# Fitting a helical minibinder to a DUF6483 family protein

The site on this DUF6483 family protein from Clostridiaceae posed a problem of mixed chemistry. Its leucines and isoleucines offered a nonpolar surface, but lysines and acidic residues lay close by, so a binder had to cover hydrocarbon without stranding charges. All structures and binding effects here were computed, and experiments might show otherwise.

Target sequence: MLTDDFIIEQSMMIIRFLKTALISPGGGFIEEVEDIPFQSPQLEIKKELESLMKQKEYCQAEDLLYEQLEQEESDDNLCLGLWFYNRLLGEDEKTMEEHNFGKDEILAGLKELESKKIDF

Starting binder: MSERELRELAIIVQSLIRAAYRVLRDVRELAEANKGSSDGEIYEAIVRIFEIIIRRLEEIQDILREMLREVERERQ

Structure prediction before any mutation:
Amino acid sequence: MLTDDFIIEQSMMIIRFLKTALISPGGGFIEEVEDIPFQSPQLEIKKELESLMKQKEYCQAEDLLYEQLEQEESDDNLCLGLWFYNRLLGEDEKTMEEHNFGKDEILAGLKELESKKIDF
Amino acid sequence: MSERELRELAIIVQSLIRAAYRVLRDVRELAEANKGSSDGEIYEAIVRIFEIIIRRLEEIQDILREMLREVERERQ
């Protein structure tokens, strides 16, 4: 039972992420999931990612994301990555390409995110 | 965690699994509609990540069901 309680606690971030992303009005995996309840340090990283994307610094934003992901493989970081690429899918494709961030980069990033699931 | 809290969480997890399967179905359709393009490959990657998420949610659901069975058994 102690192990079960620990597993539930460790999984709460993915539950919170999906509850916000999937059950809210409108349903589905949507690009405007603004109130995902990340905790520190992911909350602070999310704010920096938002700032960089607003400045059209997509490459720098992805670098920041993967710096965080390399520190640990966790449900929180997986959810942060999913949030990030979901936001990029809503960005204007031409604008991203003008800032050296094409769809091949999104695909490579998603494949890298998938490869980190082993400890999930 | 109280029995009430366990029941509420189990309901939430069940709803999330249903919603996640709806999203998975929709993204699979997008992947098929865009087969052979960069968009199709992106959608396929999203499908695989959602399959991982669903598997995790189902594991959580199984744990919650077992915890609830134990609480009910102790009340017998």

The 76-residue binder began with helix 1 against target M12, I15, L18, K19 and L22, and helix 2 running from target K103 past L110 to D4. Each design was compared with the parent sequence, the best found up to that point. Substitutions always refer to the binder.

## Along the length of helix 2

The first design combined D39N and R56W, which were predicted to weaken binding greatly. Binder D39 had formed a salt bridge with target K103, while binder R56 had hydrogen-bonded to target S11 and rested against F120. The model could not place the variant reliably. Losing a charge pair or crowding a polar site with an indole could each have contributed.

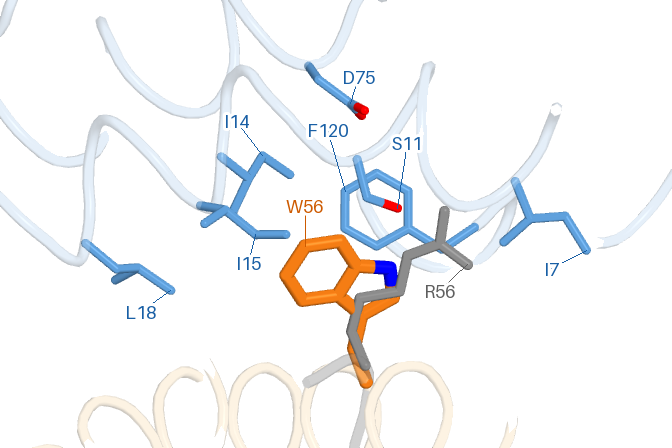
R56W near target S11, D75 and F120, with the old side chain in gray, the new one in orange and target residues in blue. These views use one predicted model apiece and draw its polar contacts as dashes; some don't hold up in repeat predictions, and the text doesn't count them.

With A45V and M67R, predicted affinity rose. Valine kept alanine's contact with target L110 and also reached K111, while arginine traded methionine's contacts with target D4 and I8 for M1. Fuller packing or a positive charge near the target's acidic N-terminal stretch may have helped. Both substitutions entered the parent sequence.

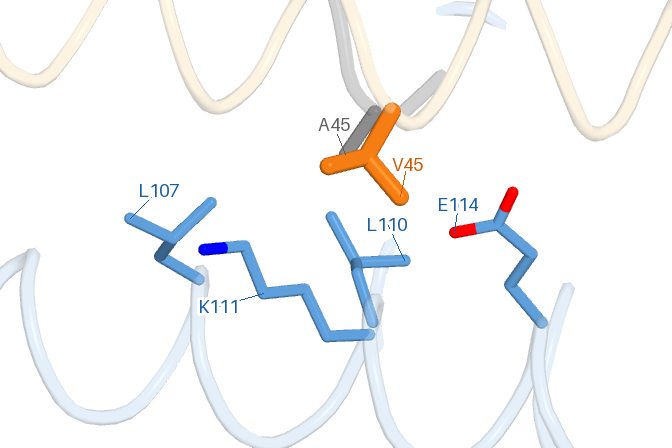
A45V beside target L110 and K111.

## The nonpolar middle and its borders

A20I with I42M was disfavored by the calculation. On helix 1, isoleucine lay against target L18 and L22, where alanine had only grazed L22. On helix 2, methionine left the isoleucine's partners, target K103, I106 and L107, for L89 and L110. Binder L57 and L64 also lost contacts, suggesting poorer seating farther along the helix.

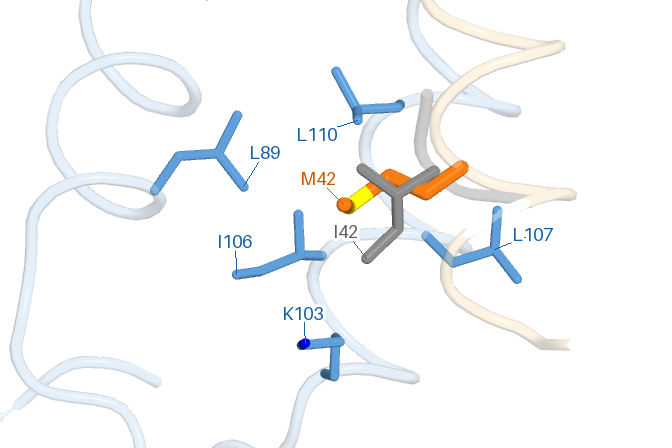
I42M among target L89, K103, I106, L107 and L110.

Predicted affinity fell sharply with E41D and I46S. The shorter acid at binder position 41 still met target L107. Binder I46 had touched target F29 and L110, whereas serine only brushed L110. A small hydroxyl in place of hydrocarbon probably left this patch poorly filled, although E41D was not tested separately.

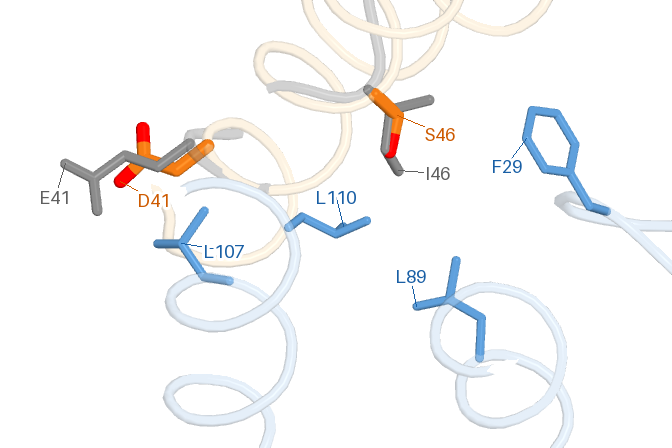
I46S and E41D near target F29, L107 and L110.

F50Y and I53T together were predicted to be damaging. Tyrosine left target I30, contacted A21 and L22, and hydrogen-bonded to the backbone of A21 and I23. Threonine kept target L18 and added F17. The binder shifted, however, and helix 1 lost contacts with target M12 and K19, so the new hydrogen bonding may have come at the expense of the wider fit.

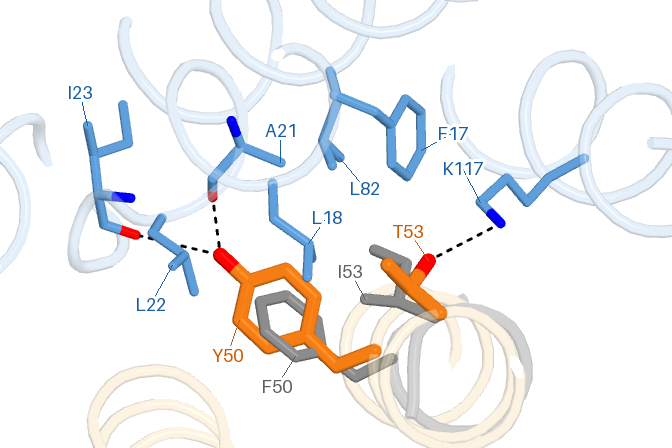
F50Y and I53T near target F17, L18, A21, L22 and I23.

Pairing I42M with F50I decreased predicted affinity. Methionine again abandoned target K103, I106 and L107, this time touching only L89. Isoleucine at binder position 50 lost the ring's contact with target I30 and found no lasting replacement. Both side chains stayed nonpolar, which suggested that shape and reach mattered too.

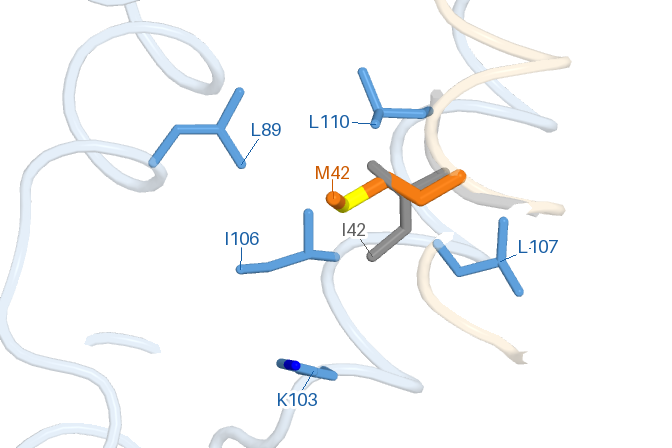
I42M near target L89, K103, I106 and L107.

The design carrying I49T and I52M was strongly disfavored by the calculation. Binder I49 had lain against target L82 and E114, and binder I52 had just skimmed F120. No dependable bound arrangement emerged, leaving no new contacts to inspect. Adding polarity beside target L82 was a plausible but unproven cause.

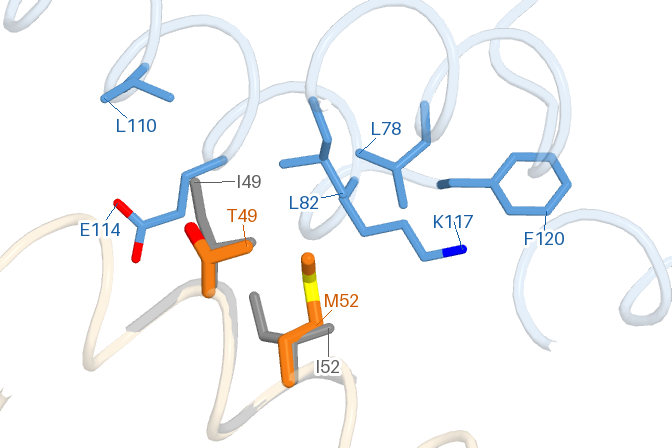
I49T and I52M near target L82, E114 and F120.

R22W with E41M was predicted to be tolerated, with essentially no change in affinity. Neither arginine nor tryptophan at binder position 22 engaged the target consistently. Methionine touched target L107 just as glutamate had, suggesting that this contact needed no charge. The parent sequence was retained.

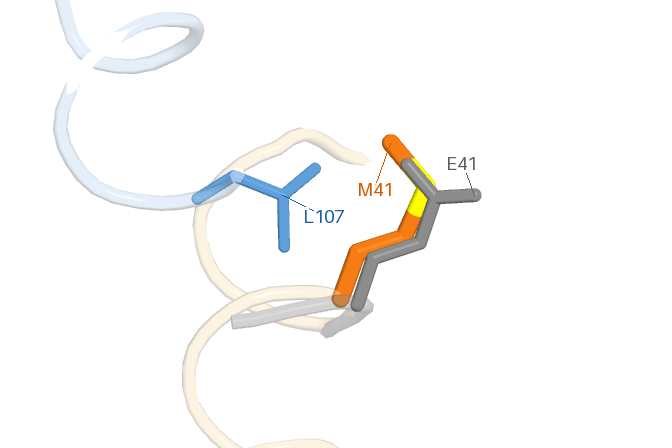
E41M beside target L107.

I42M and L57M were predicted to weaken binding severely. Binder M57 kept target L18 and added I15, but binder M42 once more exchanged target K103, I106 and L107 for L89. Binder D39 also stopped packing against K103. A new salt bridge from binder E41 to target K111, like another from binder R56 to target D75, evidently did not compensate.

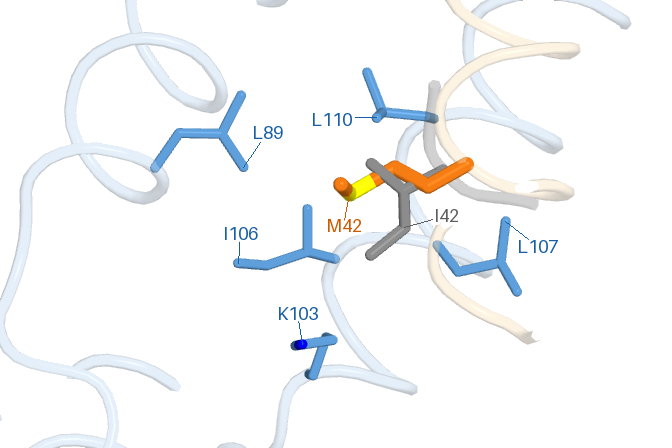
I42M with target L89, K103, I106 and L107 around it.

## Helix 1 and the start of helix 2

For L16F with I42A, predicted affinity decreased. Phenylalanine preserved leucine's contacts with target I15, L18 and K19 and extended to V33 and I36. Alanine touched target L89 and L107 but lost K103 and I106. The binder moved, and its L64 parted from target I8. Added bulk on one helix or lost bulk on the other could have upset the fit.

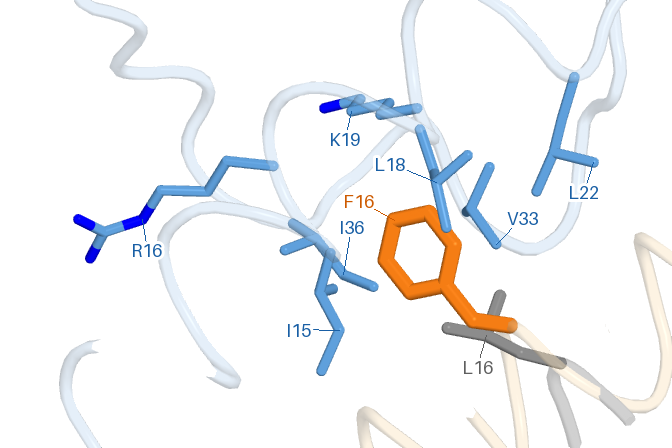
L16F among target I15, L18, K19, V33 and I36.

I12D together with V23L was predicted to strengthen binding. Binder I12 had made only glancing contact with target I15 and K19, whereas aspartate formed a salt bridge with K19. Leucine maintained valine's contact with target F29. The charge pair offered the clearer explanation, though its effect was not isolated. Both substitutions were carried forward.

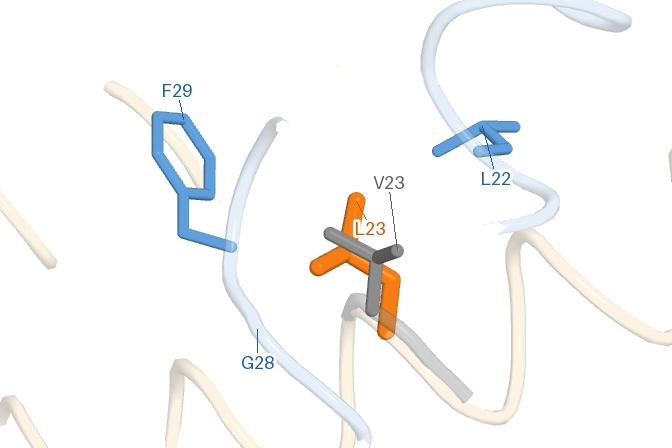
V23L near target L22 and F29.

Predicted affinity held about level with S38L and V45A. Binder S38 had scarcely met target K103 and D104, while leucine settled against both and against L107. Alanine kept target L110 but gave up K111. The changes may have offset each other, or both may have mattered little. Neither was adopted.

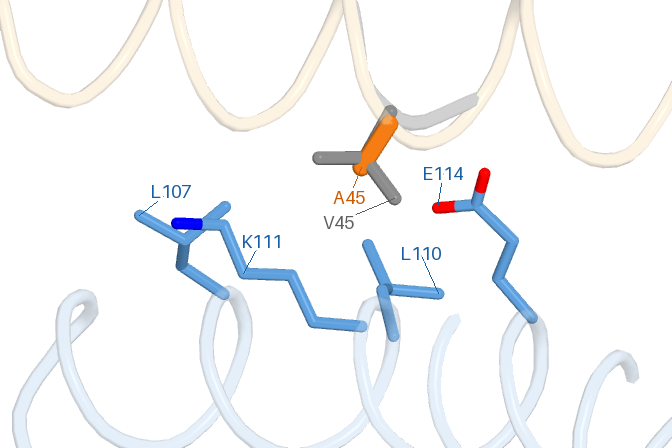
V45A beside target L110 and K111.

The combination of L16W and F50Y lowered predicted affinity. Tryptophan kept target K19 and reached V33 but lost I15 and L18, and the salt bridge from binder D12 to K19 disappeared. Tyrosine gave up phenylalanine's contacts with target F29 and I30 and only brushed A21 and I23. The larger side chains seemed to fit these nonpolar patches less well.

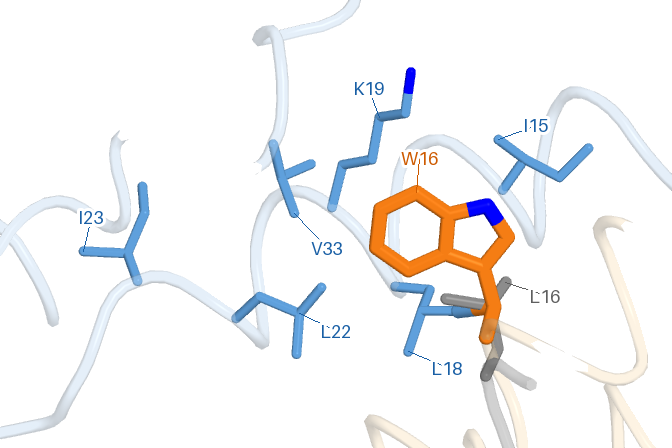
L16W near target I15, L18, K19 and V33.

S38T and V45I were predicted to be tolerated, with no clear gain. Threonine made firmer contact than serine, lying against target K103 and L107, and isoleucine added target E114 to L110 and K111. Meanwhile binder I42 lost target K103, and binder L9 lost target M12. The extra bulk may simply have redistributed packing, and the parent sequence stood.

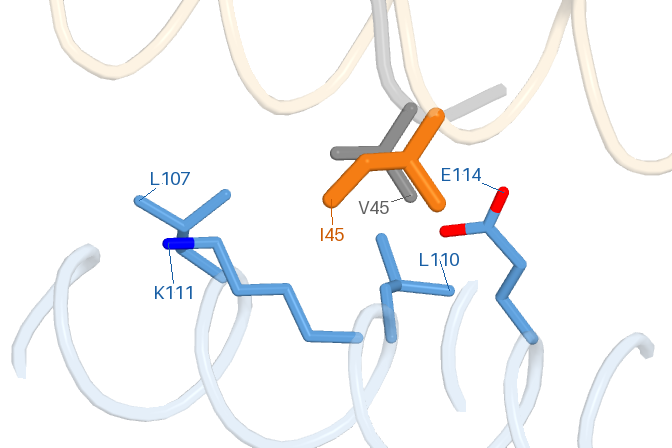
V45I beside target L110, K111 and E114.

## Helix 2 opposite target S11 and D5

I53R with R56Y was predicted to be highly damaging. Binder I53 had lightly touched target L18 and L82, while arginine lay against F17 and I118, placing a charge among nonpolar groups. Tyrosine contacted target I14, I118 and F120 but lost the hydrogen bond to S11. The salt bridge from binder D12 to target K19 also broke, suggesting that the disturbance spread to helix 1.

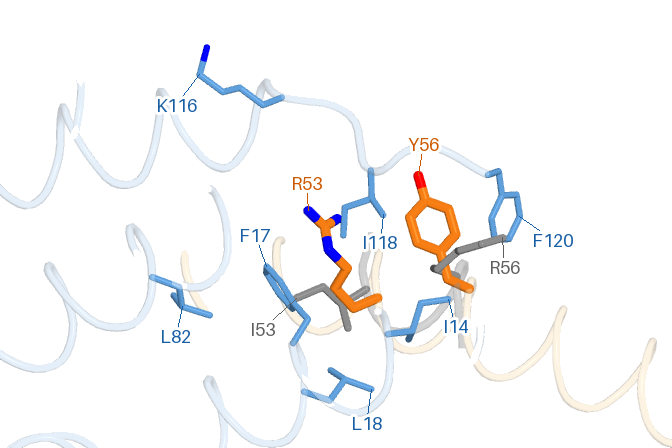
R56Y and I53R near target I14, F17, I118 and F120.

Predicted affinity increased with R56Q and R67Q. Binder Q56 gave up target F120 but kept the hydrogen bond to S11 and added others to D75 and K117. Glutamine's amide both donates and accepts hydrogen bonds, which may suit a site holding an acid and a base. Binder R67, which by then formed a salt bridge with target D5, gave way to a glutamine that hydrogen-bonded to the same residue. Both substitutions were kept.

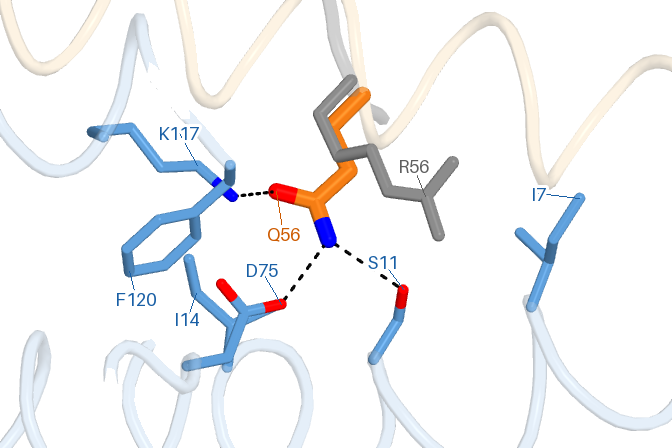
R56Q among target S11, D75 and K117.

## What the target asks of a binder

That design was the best overall, and was predicted to bind far more strongly than the starting binder, with a confidently modelled interface. It differed from the start by I12D, V23L, A45V, R56Q and M67Q.

Final binder: MSERELRELAIDVQSLIRAAYRLLRDVRELAEANKGSSDGEIYEVIVRIFEIIIRQLEEIQDILREQLREVERERQ

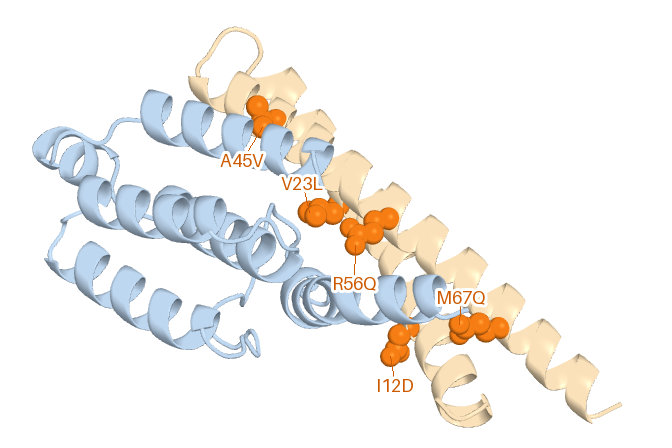
The final complex, with the target in pale blue, the binder in pale orange and side chains that differ from the start as orange spheres.

Because substitutions came in pairs, the preferences at individual positions remain inferences. The predictions favored a closely fitted nonpolar core: binder I42 against target I106 and L107, binder I46 and I49 against target F29, L82 and L110, and binder L16, F50, I53 and L57 over target I14, I15 and L18. Binder L23 covered target L22 and F29, and binder I63 and L64 covered target I8.

Around that core, they favored matched polar groups: an acid at binder position 12 for target K19, and glutamines at 56 and 67 for the S11 site and D5. Binder D39 and R48 retained salt bridges with target K103 and E114. Binder positions 22, 38, 41 and 45 accepted some variation.

The calculations disfavored every design that replaced binder I42 or F50, put an aromatic ring at 16 or 56, or introduced a polar side chain at 46, 49 or 53. Overall, they favored preserving the shape of the core and pairing the charges at its edges.